The target is a DUF2442 domain-containing protein from the PVC group of bacteria, and the sequence used may be just one domain of it. The site combines helix and strand residues with loops that offer both charged and hydrophobic side chains.

Target sequence: MMHFVKKVEYVNEYKLRLTFENGKVKIFDMEDRLRTAKNMFLPLKDIEFFKKVKCEEGTIVWPNGVDLCPDVLYKCSKDIPKEKKSKTIRKKATAKKPIHKRIPH

The starting binder is a nanobody: DVQLVESGGGLVQPGGSLRLSCAASGDISSLWRLGWYRQAPGKQRELVATINSLGFTYYADSVKGRFTISRDNAKNTVYLQMNSLRPEDTAVYYCNADDASTFNDDDGYWGQGTLVTVSS

Predicted structure:
């Protein structure tokens, strides 16, 4: 039922790559959340402290005890393709097709 | 809204024990972490202990081995068992709770505080 985290990796800025136990890989961006950080969340504004995040017991935690709900992490992170086959993705960078619809207003 | 009501504070001799309670009510289904902070006169408020919905706990170094946080889900109550109390534990103790679904970094909900005085 709960979407547990299996692995966390620092990406850049305030972004984390989260691997969930169901195989999904998502990017969680805390920049906006940390803009008004208080109390326990204040140290996370320091990038070097932010990088000390670890995955423990199905979620992520910082050395000062801040942790986040796994289902919130899952719901609010953005999907990225799962790592499989270890190949570089050369997606259609040129959007030749399908037709992207524009709203002509 | 969430209401947090602390109780259990009082005067105790050094080496004594107290148990603090924090009863949560209202829209509590979305709470993720509950815990205790304390503030002594002239000092910054500091974290004491937390417990999350999965049962994981965190303790400040100054209280490890002496304080235990626990919860009773049937009563929506979090406890802080404080043993081997010292004069430096004298403070107002505040219950705090964080909402799991909020991303606006509100610092959560706070109780009114309960005074603990450790003195001869």
């Amino acid at each position: 039922m709960m979407h547990f985290v299996k692995k966390v990796e620092y990406v850049n800025e305030y972004k984390l790559r989260l691997t969930f136990e169901n195989g999904k890989v998502k990017i969680f961006d805390m920049e906006d959340r940390l803009r008004t950080a208080k109390n326990m969340f204040l140290p996370l504004k320091d990038i070097e402290f932010f990088k000390k995040v670890k995955c423990e017991e199905g979620t992520i935690v910082w050395p000062n005890g801040v942790d986040l709900c796994p289902d919130v992490l899952y719901k609010c992170s953005k999907d990225i393709p799962k790592e499989k086959k270890s190949k570089t993705i050369r997606k259609k960078a040129t959007a030749k097709k399908p037709i992207h619809k524009r709203i002509p207003h | 809204d969430v209401q947090l009501v602390e109780s259990g504070g009082g005067l105790v001799q050094p080496g004594g024990s107290l148990r603090l309670s924090c009863a949560a009510s209202g829209d509590i289904s979305s709470l993720w972490r509950l815990g205790w902070y304390r503030q002594a006169p002239g000092k910054q408020r500091e974290l004491v202990a937390t417990i999350n919905s999965l049962g994981f706990t965190y303790y400040a170094d100054s209280v490890k081995g002496r304080f235990t946080i626990s919860r009773d889900n049937a009563k929506n109550t979090v406890y802080l068992q404080m043993n081997s109390l010292r004069p430096e534990d004298t403070a107002v103790y505040y219950c705090n709770a964080d909402d799991a679904s909020t991303f606006n970094d509100d610092d959560g909900y706070w109780g009114q505080g309960t005074l603990v005085t450790v003195s001869s």

Every structure and binding effect here is computed rather than measured. Numbering is sequential along each chain, not by an antibody scheme. Target residues are always labelled as such, and all others belong to the binder. Each mutant is built on the running best, initially the starting design.

The predicted affinity of R33Q+T50S+D107L, set against the running best, comes out behind. In CDR1, R33 forms a salt bridge with target D67 and hydrogen bonds to its backbone. Glutamine can hydrogen bond to that aspartate but has no charge to offer, and the pose shifts. Positions 50 and 107 make little contact before or after, so the lost charge pairing is the likeliest cause.

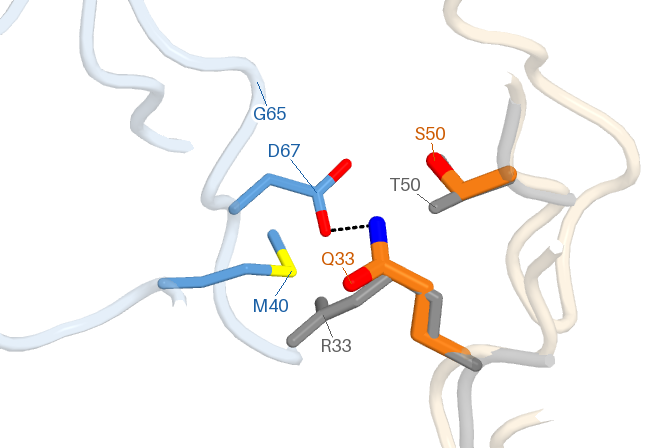
R33Q and T50S near target M40, G65 and D67, with the old binder laid onto the new pose, old side chains gray, new ones orange and target residues blue. Here and below, any dashes link polar atoms that lie close in one sampled model; the text goes by what most predictions agree on, which may be fewer bonds.

Think of R33Y+D98K+S101G as a large downgrade to predicted binding. It removes the same arginine and changes CDR3 residues that only graze target F41 and V72. No reliable pose emerges, so there are no new contacts to explain the drop.

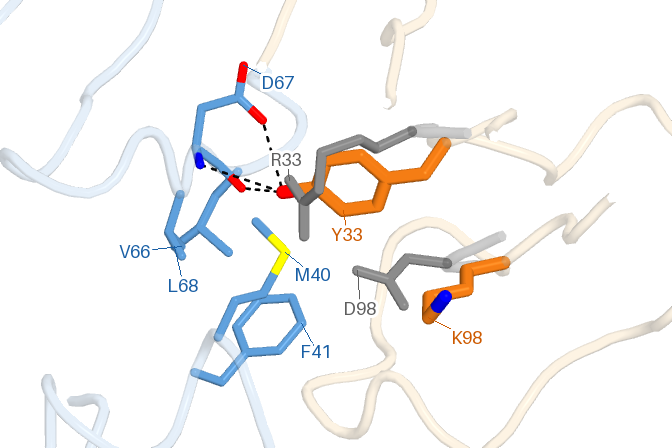
R33Y and D98K with target M40, F41, V66, D67 and L68.

Introduce W32Y+F56I+D107T and what you get is a decline in modelled binding. W32 in CDR1 lies against target D67, L68, C69 and P70. Tyrosine keeps that packing and the hydrogen bond to the aspartate, but loses the one to its backbone, which may be the cost. I56 rests on target E57 as F56 did, and T107 makes no lasting contact.

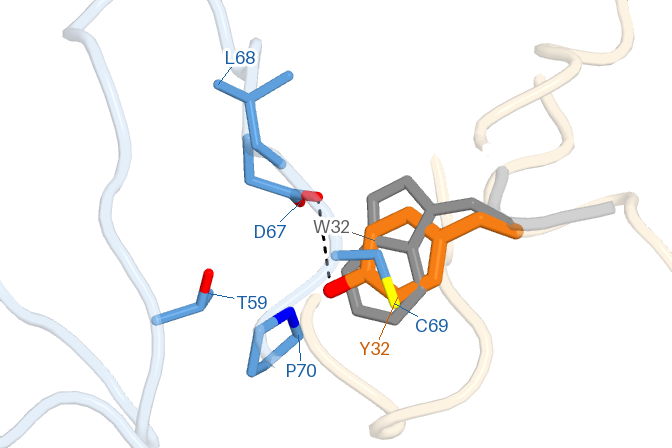
W32Y with target T59, D67, L68, C69 and P70.

Status of N52K+F103Q+D105I: predicted affinity greatly diminished. In CDR3, F103 nestles among target F28, R33, V72 and C76, whereas polar glutamine hardly engages that patch. K52 turns a hydrogen bond with target D67 into a salt bridge, and I105 gains packing on target R33, L34 and F41. The pose shifts, however, and those attractive new contacts apparently fail to compensate.

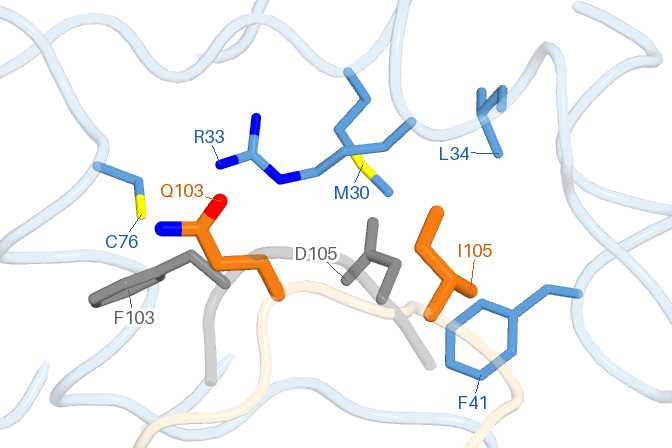
D105I and F103Q near target M30, R33, L34, F41 and C76, with the old binder laid onto the new pose.

If R33N+S101G+D107Y is made, binding is expected to be poorer. Asparagine, like glutamine, leaves a neutral hydrogen bond where the salt bridge to target D67 was. In the shifted pose, G101 gains a backbone hydrogen bond with target C69, while Y107 finds no stable partner. Suspicion again falls on position 33.

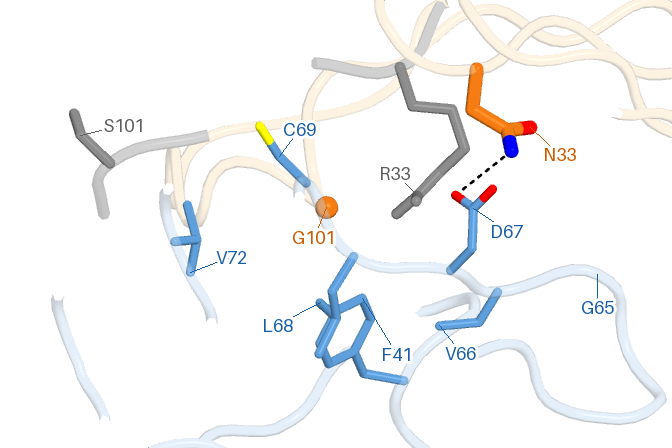
R33N and S101G with target F41, G65 through C69, and V72.

The computed affinity of R33Y alone comes out behind the running best. Tyrosine hydrogen bonds to both the side chain and backbone of target D67 and adds packing on target M40 and F41. Yet the salt bridge is gone, the pose moves, and F103 leaves target V72 and C76. This isolated mutation is the clearest suggestion that position 33 needs its positive charge.

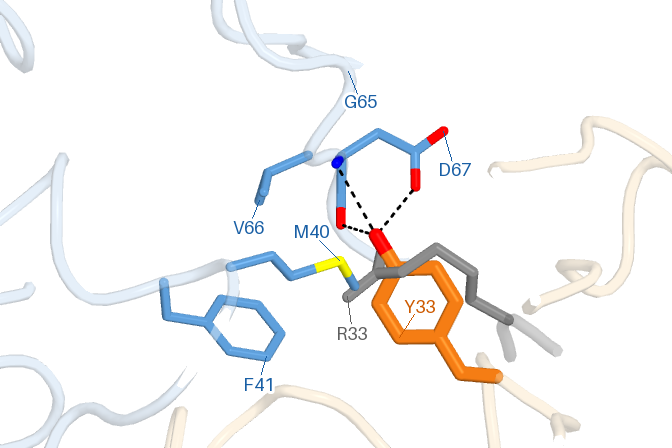
R33Y with target M40, F41, G65, V66 and D67.

Think of F56R as a predicted upgrade to binding. In CDR2, phenylalanine merely leans on target E57. Arginine keeps that contact, reaches target V61 and forms a salt bridge with target E56. A long, positive side chain seems a better match for this acidic strand, and F56R joins the running best.

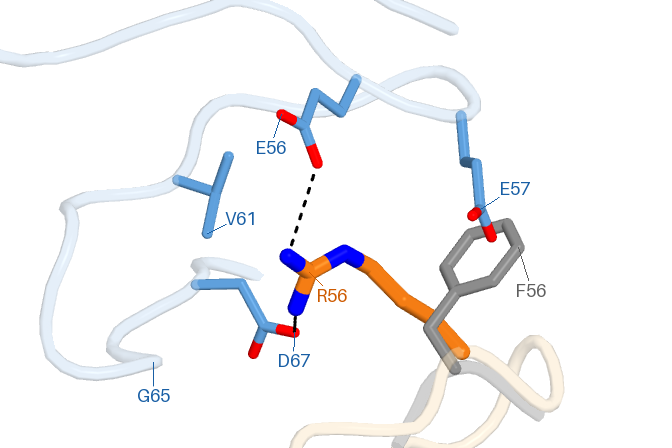
F56R with target E56, E57, V61, G65 and D67.

Introduce N52D+R56Y+F103W and you get a steep decline in predicted binding. N52 in CDR2 hydrogen bonds to target D67, so swapping in aspartate puts like charges side by side. Y56 reduces the salt bridge with target E56 to a hydrogen bond, and W103 trades target V72 and C76 for target M30 and F41. Repulsion is a plausible culprit, though any of these could contribute.

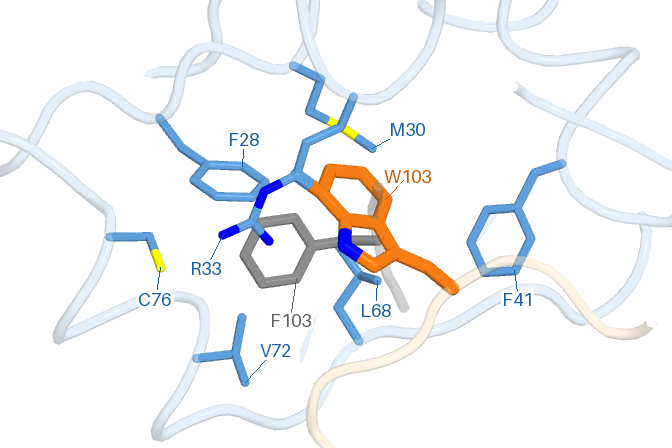
F103W with target F28, M30, R33, F41, L68, V72 and C76.

Status of R33E+F103N+D107Y: computed affinity far below the running best. E33 places a negative charge beside target D67, and the neighbouring W32 and N52 lose some of their contact with it. N103 retains only target R33 from the patch that phenylalanine covered, and position 107 stays out of contact. Repulsion and lost hydrophobic packing probably add up.

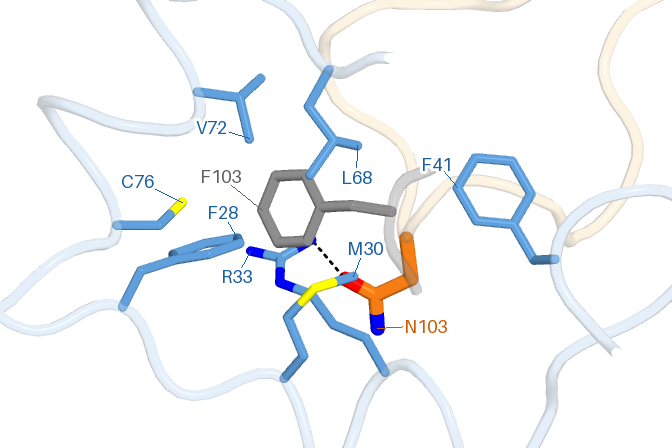
F103N with target F28, M30, R33, F41, L68, V72 and C76.

If L54I+S101Y+T102M is made, predicted binding is comparable. In CDR2, I54 keeps target F4 but lets go of target M2. In CDR3, Y101 reaches target V72 and C76 where serine had no lasting contact, and M102 loses a faint touch on target F41. Gains and losses may cancel, and the running best is unchanged.

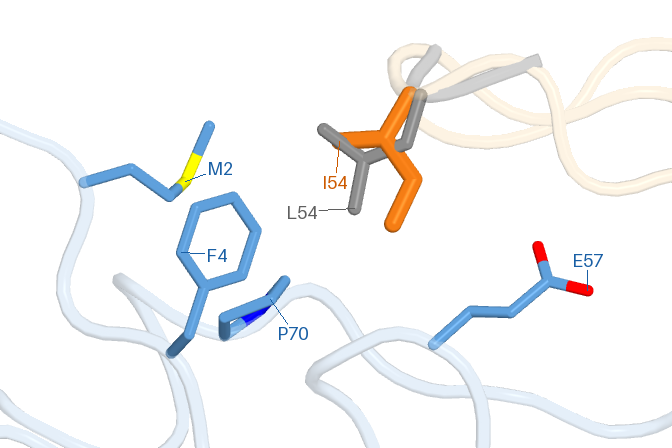
L54I with target M2, F4, E57 and P70.

The modelled affinity of R56K+Y58E+N104Y comes out far behind. Lysine preserves the salt bridge with target E56 but not arginine's packing on target E57 and V61. E58 loses contact with target N64 and brings a negative charge toward an acidic region, while W32 and N52 loosen on target D67. Y104 gains packing on target R33 and F41, apparently too little to offset the rest.

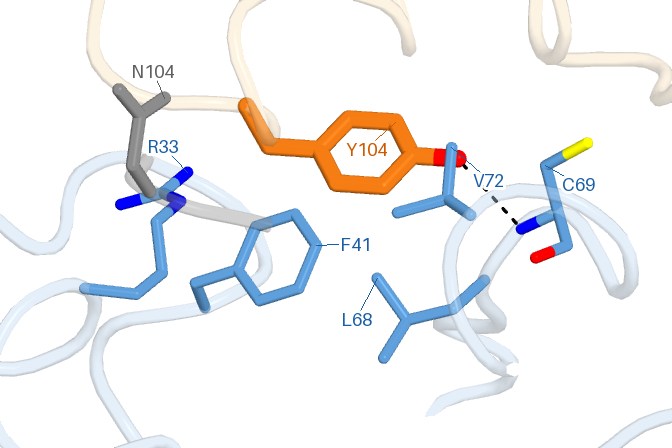
N104Y with target R33, F41, L68, C69 and V72.

Think of W32H+N52K+N104Q as a major downgrade in the prediction. W32 and N52 both hold target D67, while N104 only brushes the surface. Disturbing the aspartate's partners together could explain the result, but the new pose is too uncertain to check.

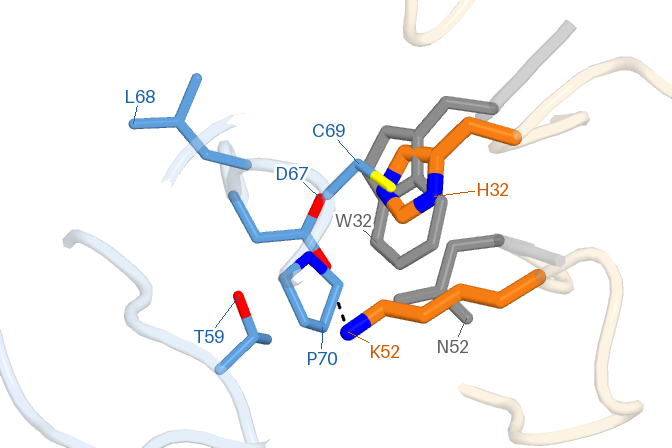
W32H and N52K with target T59, D67, L68, C69 and P70.

Introduce F103L and you get essentially no shift in predicted binding. Leucine covers most of the same patch, namely target F28, R33, V72 and C76, and its backbone hydrogen bonds to target R33. An aromatic ring thus seems unnecessary if the side chain stays hydrophobic. The running best stays as it is.

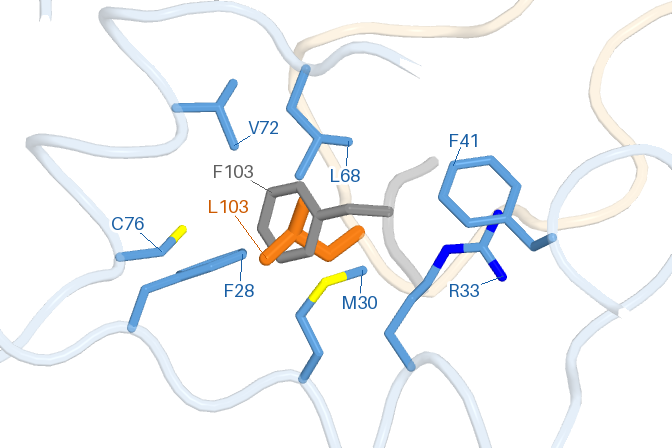
F103L with target F28, M30, R33, F41, L68, V72 and C76.

Status of N52S+D98L+F103L: predicted affinity improved. S52 keeps the hydrogen bond to target D67, and L98 settles against target F41, which aspartate only grazed. L103 now sits differently, on target R33, L34, A37 and F41, with a backbone hydrogen bond to target K38. Binder R33 moves its backbone contact from target D67 to target G65 and also meets target M40. Since F103L alone is neutral, the gain probably needs at least one of its companions, perhaps through better hydrophobic cover of target F41. All three mutations carry forward.

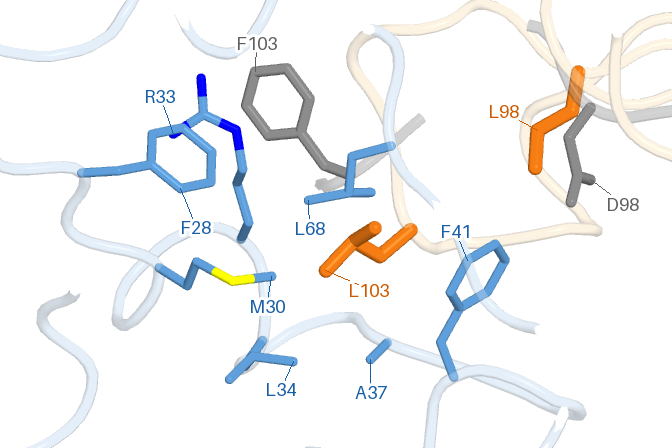
F103L and D98L with target F28, M30, R33, L34, A37, F41 and L68.

If L34M+S53F+S101Y is made, binding is expected to be better. Y101 lies against target V72 and C76, where serine made only glancing contact with the valine. The same mutation was part of a neutral mutant earlier, so it may matter more now that position 103 has vacated that spot. Positions 34 and 53 have no lasting target contact before or after, though indirect effects remain possible. This mutant becomes the running best.

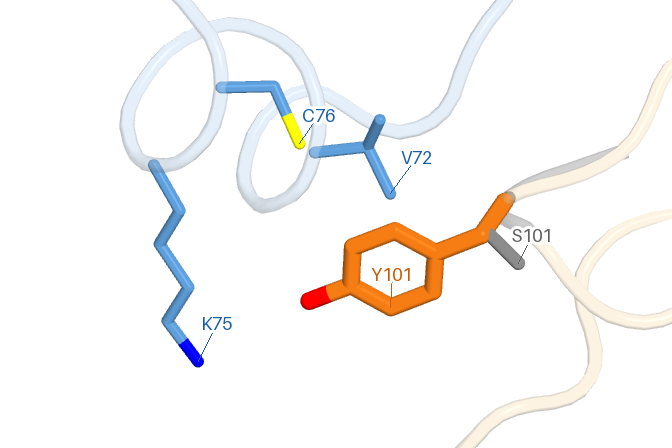
S101Y with target V72, K75 and C76.

The predicted affinity of L103M, set against the running best, comes out even. Methionine keeps leucine's contacts and extends to target M30 and L68. The extra reach brings no evident benefit, suggesting that leucine already fills the space well enough, and L103 stays.

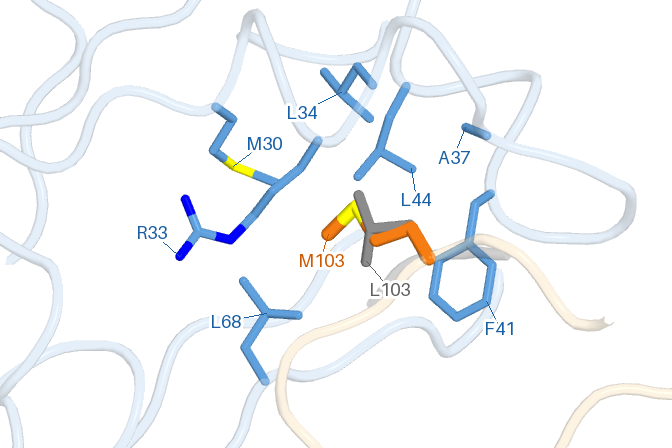
L103M with target M30, R33, L34, A37, F41, L44 and L68.

Think of W32S+L98M+Y101H as a severe downgrade to modelled binding. Little serine loses all of tryptophan's hold on target D67 through P70. M98 still meets target F41, and H101 keeps target C76 but not target V72. The missing tryptophan is the likeliest main cause, although it is not tested alone.

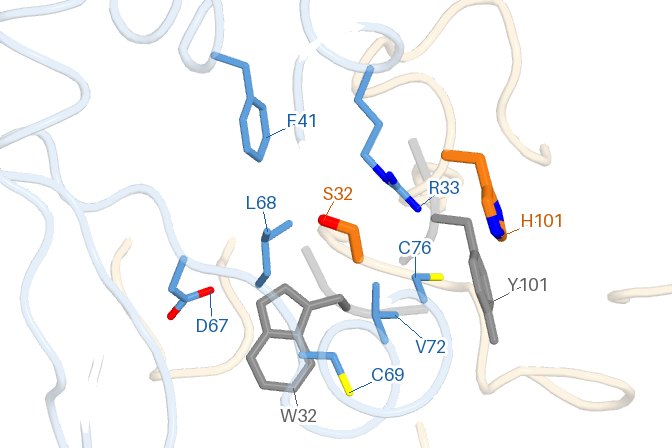
W32S and Y101H with target R33, F41, D67, L68, C69, V72 and C76.

The overall best design carries L34M+N52S+S53F+F56R+D98L+S101Y+F103L. It is predicted to bind far better than the start, with a confidently modelled interface.

Its sequence: DVQLVESGGGLVQPGGSLRLSCAASGDISSLWRMGWYRQAPGKQRELVATISFLGRTYYADSVKGRFTISRDNAKNTVYLQMNSLRPEDTAVYYCNALDAYTLNDDDGYWGQGTLVTVSS

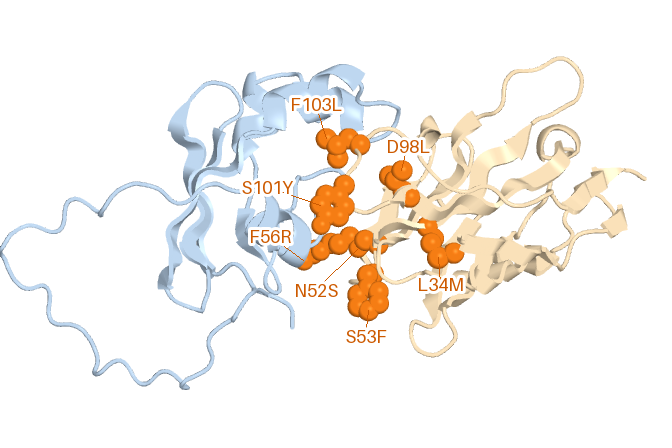
The whole final complex, with the target pale blue, the binder pale orange and side chains that differ from the start as orange spheres.

The predictions favor a binder built around target D67, with tryptophan at 32 to cover the adjoining stretch, arginine at 33 for the salt bridge, and a small, neutral hydrogen bonder such as serine or asparagine at 52. Arginine at 56 supplies both charge and packing, pairing with target E56 and E57 in the final model.

In CDR3 they favor hydrophobic cover: leucine at 98 on target F41, tyrosine at 101 on target V72 and C76, and leucine or methionine at 103. Support for the choices at 98 and 101 comes only from combined mutations. The unchanged N104, D105 and D106 add polar contacts with target T36, N39 and K38, respectively.

The predictions argue against acidic residues at 33 or 52, lysine at 52, a neutral residue at 33, a smaller side chain at 32 and a polar one at 103, though most of these also appear only in combinations. Above all, they favor keeping the salt bridge to target D67 over trading it for extra packing.